Fitting an antibody to a putative anti-sigma-factor antagonist

The site on this target, a putative anti-sigma-factor antagonist from Alphaproteobacteria, poses a problem of mixed chemistry. Its largely helical surface sets methionine, phenylalanine and valine beside lysine, histidine and asparagine. A binder has to cover the greasy parts without burying polar groups that lack a partner. Here the binder is an antibody Fv.

Target sequence: MSITLSVQSAGNVATVVVRGALTSDTQTAFKQQVEPVLSNPSVSKIKLDFSGLQSIEAASSGMLMFLSATAKSKNKSLGVSNANQQVLAVMHKANLGKVLEIA

Starting antibody: VH: QVQLVQSGAEVKKPGSSVKVSCKASGYISSLELINWVRQAPGQGLEWMGWIFLAFGFTYYNPKFKGRVTITADKSTSTAYMELSSLRSEDTAVYYCARGNLGDDDFYWGQGTTVTVSS VL: DIVMTQSPDSLAVSLGERATINCRSSQSLLDSFGYNDLEWYQQKPGQPPKLLIYKASNRASGVPDRFSGSGSGTDFTLTISSLQAEDVAVYYCFHDGPFTLTFGGGTKVEIK

Antibody residues carry HC or LC for heavy or light chain, and residues without a prefix belong to the target. Numbering is sequential along each chain. All structures and binding effects are computed, and none has been measured in an experiment. Each mutant is made from, and compared with, the best design so far, called the incumbent.

1. LC S32T is expected to hurt, so the starting design stays. Serine hydrogen-bonds to the backbone of G97 and L100 and rests against G97 and I102. Threonine keeps these contacts but loses a backbone-to-backbone bond with G97, while LC F99 parts from V99. The extra methyl group may nudge a closely fitted loop out of place.

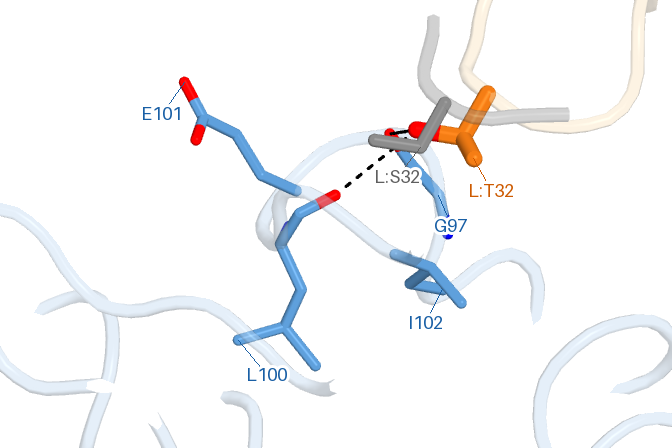
LC S32T is shown with the old side chain in gray, the new one in orange, and target G97, L100, E101 and I102 in blue. Only one of the repeated predictions is pictured each time, with dashes for its possible hydrogen bonds; the description keeps to bonds found in a majority of the models.

2. LC Y35S/LC K55N/LC F99M is expected to hurt badly. The original residues supply, respectively, a hydrogen bond to H92, another to N95, and packing against S68, A69, K72 and V99. The mutant cannot be placed reliably on the target, so it is unclear which change matters.

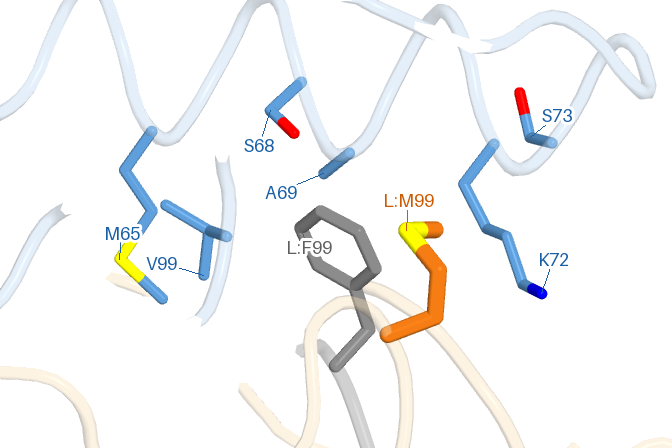
LC F99M is overlaid on the earlier pose, near target S68, A69, K72 and V99.

3. HC F55Y/HC D105G/LC Y35D is expected to help and becomes the incumbent. HC Y55 keeps phenylalanine's packing against G62 and M63, adds F66, and hydrogen-bonds to the M63 backbone, a natural use for a hydroxyl. LC D35 gives up packing against H92 but still hydrogen-bonds to it. HC position 105 has no lasting contact either way. The new tyrosine plausibly contributes, though its effect is not isolated.

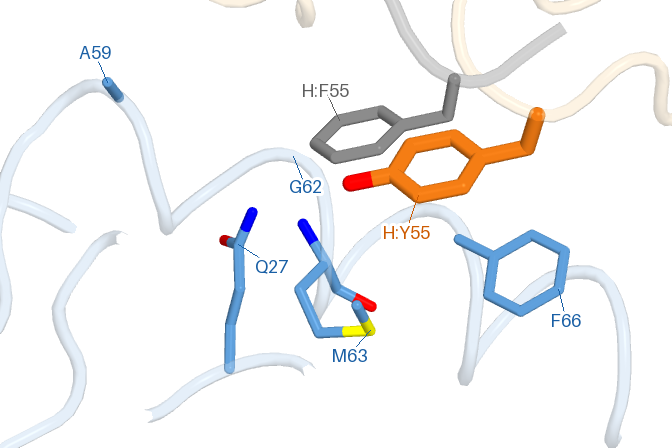
HC F55Y appears beside target G62, M63 and F66.

4. With LC K55S, binding is expected to be hurt severely. Lysine hydrogen-bonds to N95, whereas serine makes no lasting target contact, and LC D96 also loses its backbone hydrogen bond with K98. Serine is polar but probably too short to span the gap.

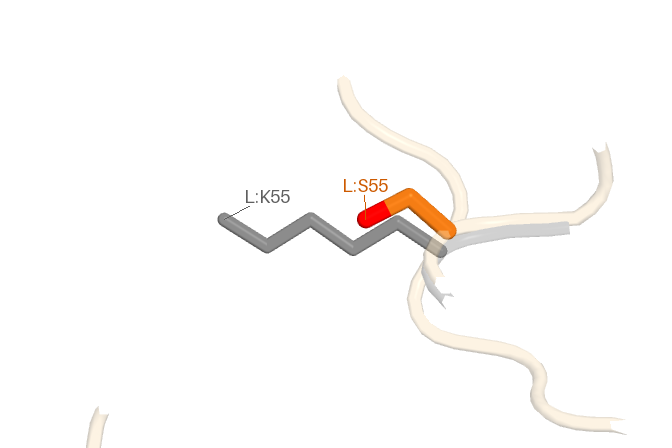
LC K55S is shown with the old binder overlaid on the new pose and no target residue near enough to draw.

5. HC F57K/LC F33I/LC G97W is expected to hurt. HC K57 keeps F66 but trades packing against A69 and T70 for a hydrogen bond to S73. LC I33 holds H92 and G97 while losing L88, M91 and I102, and LC W97 only grazes K72. New contacts, including a salt bridge from LC D37 to K98, apparently do not offset the lost packing.

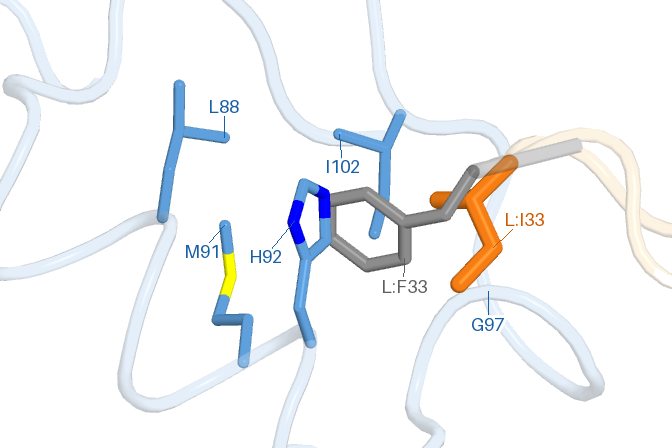
LC F33I is shown among target L88, M91, H92, G97 and I102.

6. The pair HC F52R/LC S32A is expected to hurt greatly. Arginine puts a charge where a ring covers G62, M65 and F66, and alanine removes the hydroxyl that bonds to the target backbone. Either could be costly, but there is no trustworthy model of the complex to distinguish them.

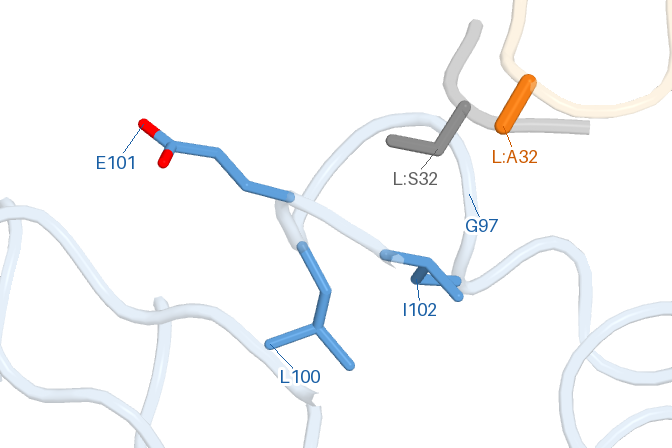
LC S32A is overlaid on the earlier pose, beside target G97, L100 and I102.

7. HC Y55K/LC D31E/LC F33Y is expected to hurt by a wide margin. It removes the ring lying against G62, M63 and F66, lengthens the acid beside G97 and K98, and adds a hydroxyl near L88, M91 and I102. No dependable binding arrangement emerges, so the new contacts are unknown.

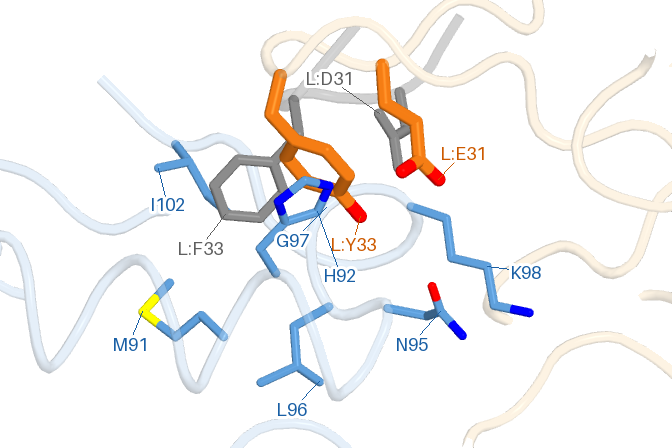
LC D31E/LC F33Y is overlaid on the earlier pose, near target M91, H92, G97 and K98.

8. HC E32D/HC G102S is expected to help, and both mutations are carried forward. In CDR-H3, glycine only brushes K93, A94 and N95, while serine settles against K93 and may also restrain the loop. Neither acid at HC position 32 holds a target contact, but an indirect contribution remains possible.

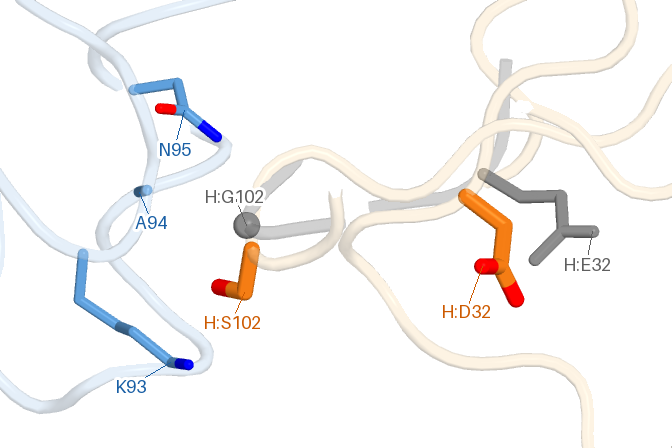
HC E32D/HC G102S is shown with target K93, A94 and N95.

9. LC D31E/LC F33Y is expected to hurt sharply. Glutamate keeps K98 but loses G97, and tyrosine retains none of phenylalanine's contacts with L88, M91, H92, G97 and I102. The heavy chain's contacts shift too, and HC Y55 loses its bond to M63. This mostly nonpolar patch may reject a hydroxyl, although the longer acid could also be responsible.

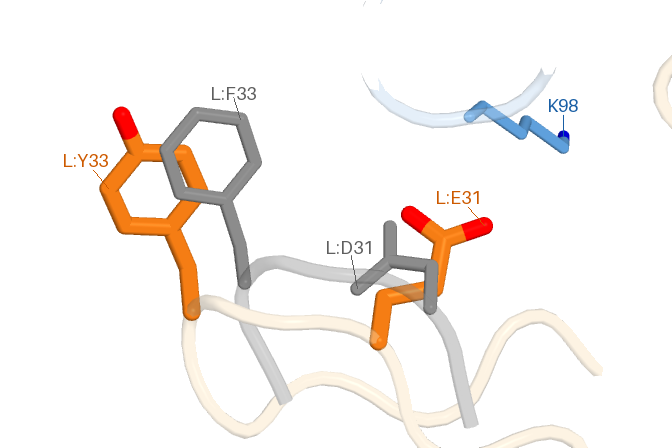
LC D31E/LC F33Y appears near target K98, with the old binder overlaid on the new pose.

10. Together, HC F52Y/HC Y55H/HC D104V are expected to hurt considerably. HC Y52 exchanges packing across G62, M65 and F66 for a hydrogen bond to the G62 backbone. HC H55 keeps only F66, and HC V104 loses a faint contact with N95. One new polar bond seems a poor substitute for broad coverage of this helix.

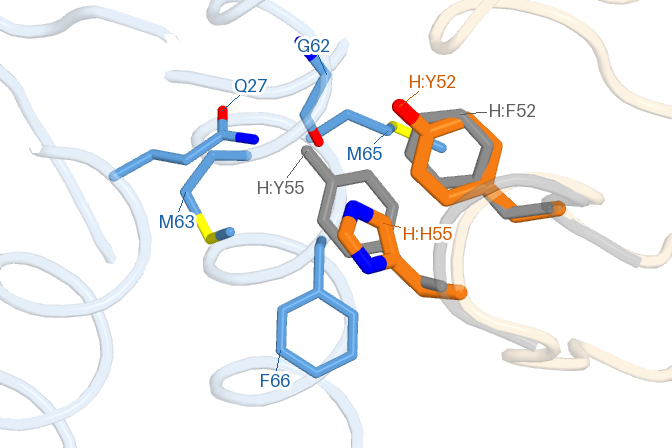
HC F52Y/HC Y55H is shown against target G62, M63, M65 and F66.

11. HC Y59R/HC L101V/LC F33L is expected to hurt badly. The antibody adopts a different pose. HC R59 leaves K72, HC V101 loses leucine's packing against M65 and A94 and its backbone bond with N95, and LC L33 meets L88, A89 and H92. With the whole interface rearranged, no single mutation can be blamed.

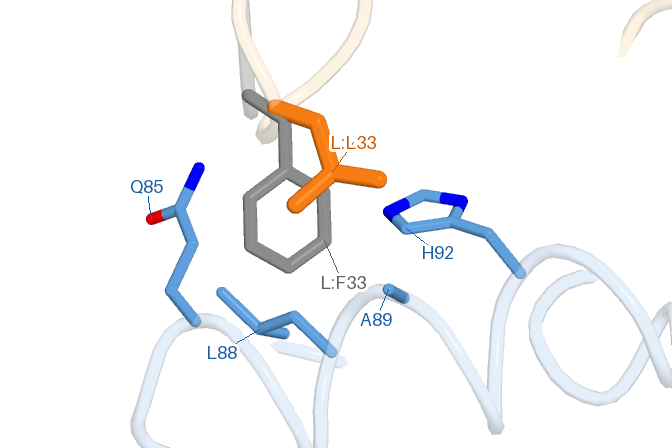
LC F33L appears near target L88, A89 and H92, with the old binder overlaid on the new pose.

12. For HC L101R/LC F99I, binding is expected to be hurt greatly. Both original residues touch M65, and LC F99 also spans S68, A69, K72 and V99. A charge beside methionine and the loss of a broad ring are plausible liabilities, but the mutant's placement is too uncertain to confirm either.

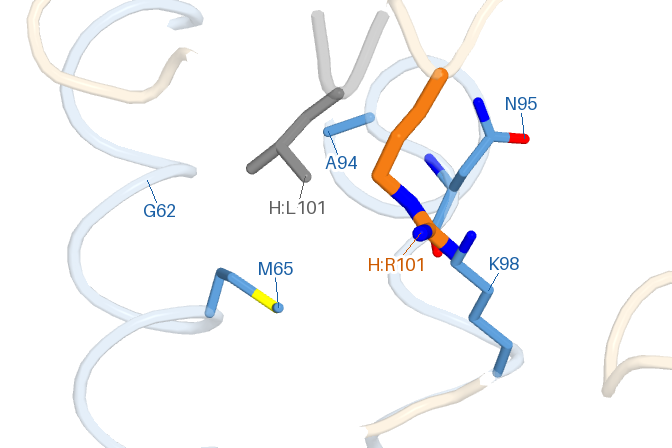
HC L101R is overlaid on the earlier pose, beside target M65, A94 and N95.

13. HC L31S/HC D103T/LC D35T is expected to hurt severely. Both heavy-chain positions only skim the target before and after, while LC T35 loses the hydrogen bond to H92 and scarcely reaches it. These modest contact changes do not explain so large an effect.

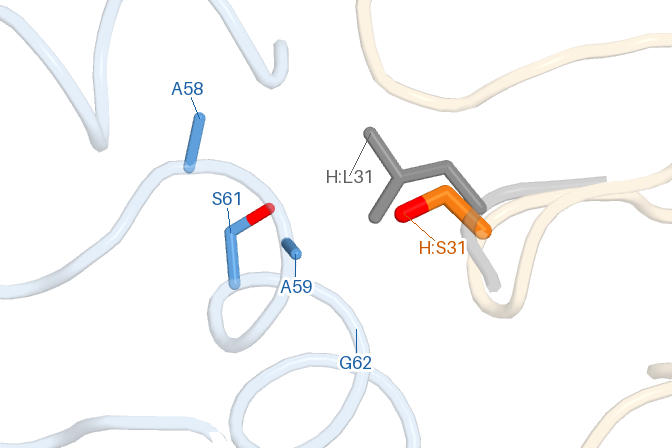
HC L31S is shown near target A58, A59, S61 and G62.

14. LC P98I is expected to help and joins the incumbent. Proline in CDR-L3 touches only V99, whereas isoleucine reaches M65, K98 and V99. Its branched hydrocarbon probably fills this nonpolar space better, since even lysine offers a greasy stalk. The gain comes despite lost contacts between HC F57 and T70, HC L101 and A94, and LC S32 and the I102 backbone.

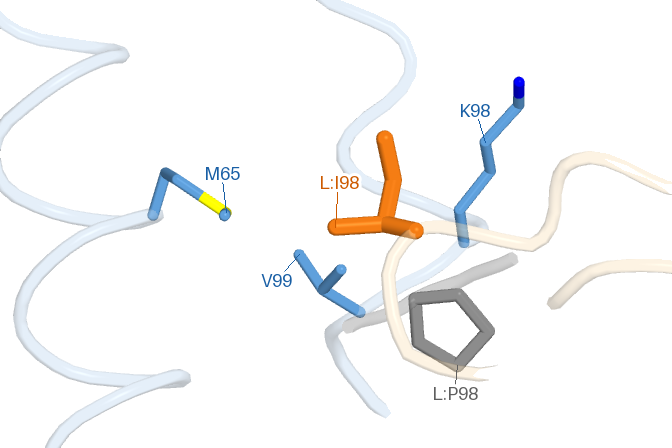
LC P98I sits beside target M65, K98 and V99.

15. The combination HC L31Y/HC Y59L/LC D96Y is expected to hurt substantially. HC Y31 gains packing against G62, but HC L59 hardly reaches K72 and LC Y96 loses the backbone bond with K98. Despite other light-chain gains, HC W50 leaves M65, HC F52 leaves G62, and HC Y55 loses its bond to M63. The added bulk may displace established contacts.

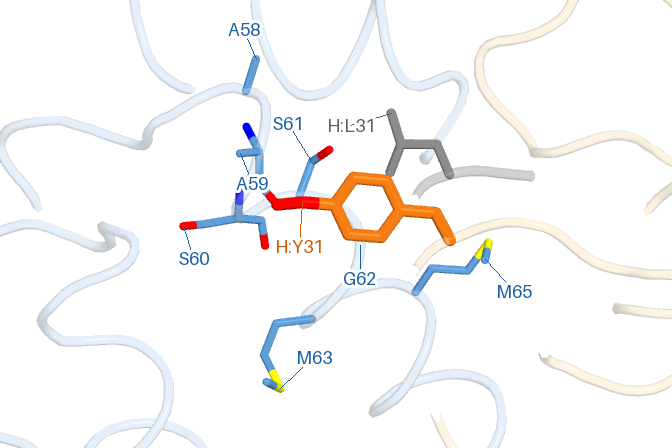
HC L31Y appears with target A59, G62, M63 and M65.

16. LC G97N/LC F99V is expected to hurt a great deal. Asparagine, like glycine, makes only glancing contacts. Valine keeps A69 and K72 but misses V99, and the CDR-H2 rings lose contacts with F66 and A69. Valine may be too small here, or the loop may need glycine's flexibility.

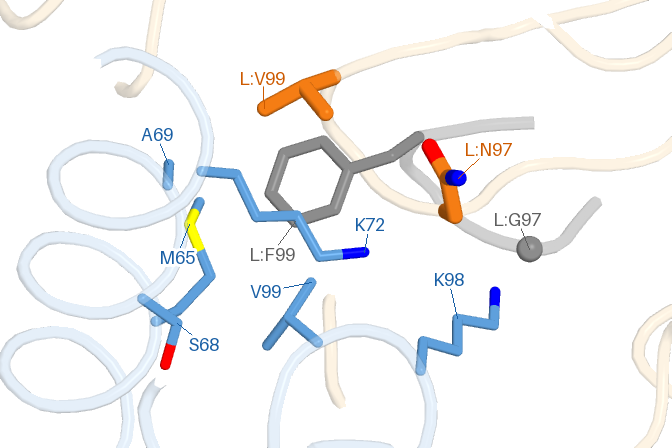
LC G97N/LC F99V is shown near target A69, K72, K98 and V99.

17. LC F33L is expected to leave binding about the same, so the incumbent stays. Leucine keeps H92, G97 and I102 while losing L88 and M91, and LC S32 regains its bond to the I102 backbone. An aromatic ring thus seems unnecessary here, which suggests that mutant 11 suffers from its heavy-chain mutations or from the combination.

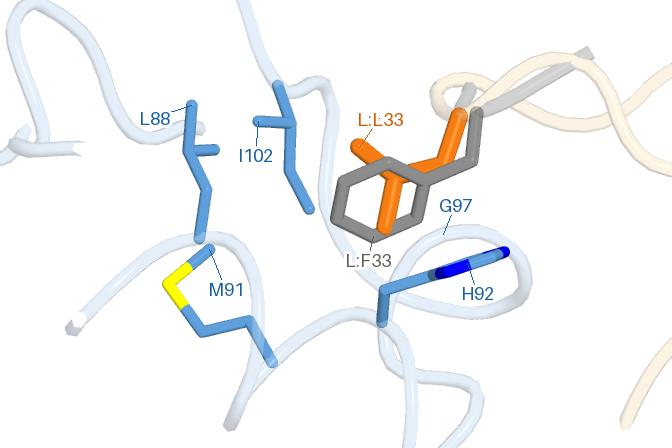
LC F33L lies among target L88, M91, H92, G97 and I102.

18. LC D35L is expected neither to help nor to hurt appreciably, and is not kept. Leucine replaces the hydrogen bond to H92 with packing against it. Histidine offers both polar nitrogens and a flat face, and either kind of contact appears to serve.

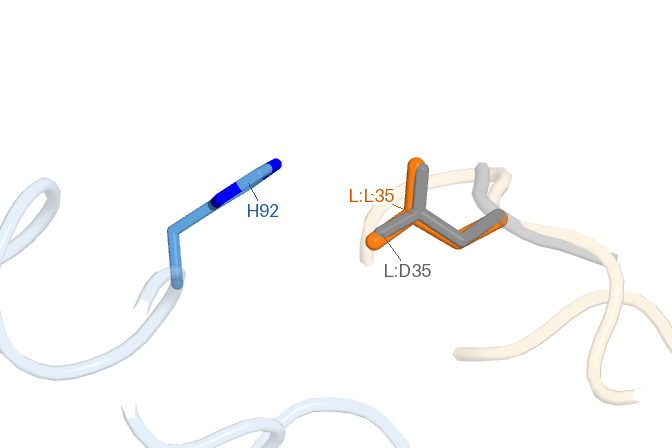
LC D35L is shown beside target H92.

The best design overall is mutant 14, which carries HC E32D/HC F55Y/HC G102S/HC D105G/LC Y35D/LC P98I. Together these mutations are expected to help greatly relative to the start, and the interface is modeled with confidence.

Final antibody: VH: QVQLVQSGAEVKKPGSSVKVSCKASGYISSLDLINWVRQAPGQGLEWMGWIFLAYGFTYYNPKFKGRVTITADKSTSTAYMELSSLRSEDTAVYYCARGNLSDDGFYWGQGTTVTVSS VL: DIVMTQSPDSLAVSLGERATINCRSSQSLLDSFGDNDLEWYQQKPGQPPKLLIYKASNRASGVPDRFSGSGSGTDFTLTISSLQAEDVAVYYCFHDGIFTLTFGGGTKVEIK

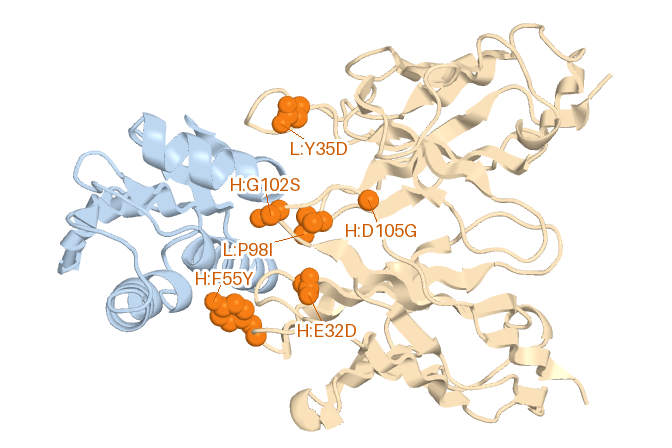
The whole final complex is shown with the target in pale blue, the binder in pale orange, and side chains that differ from the start as orange spheres.

The predictions favor broad nonpolar coverage of the helix from G62 to K72. Aromatic HC W50, HC F52, HC Y55, HC F57 and HC Y59 line it, with HC Y55 also bonding to the M63 backbone. Aliphatic HC L101 and LC I98 converge on M65, and LC F99 links A69 and K72 to V99. Only LC P98I shows a predicted benefit in isolation; the other retained mutations are supported as groups.

On the neighboring surface, the predictions favor polar groups of suitable length: a small serine at LC position 32 for the backbone of G97 and L100, and a long lysine at LC position 55 for N95. LC D31, LC D37 and LC D96 surround K98. There is more freedom around H92, where LC position 33 accepts phenylalanine or leucine and LC position 35 accepts aspartate or leucine.

The clearest things to avoid are threonine at LC position 32 and serine at LC position 55. Less certainly, because the evidence comes from combined mutations, the predictions also disfavor putting charges into the nonpolar contacts, adding hydroxyls to HC F52 or LC F33, and shrinking LC F99.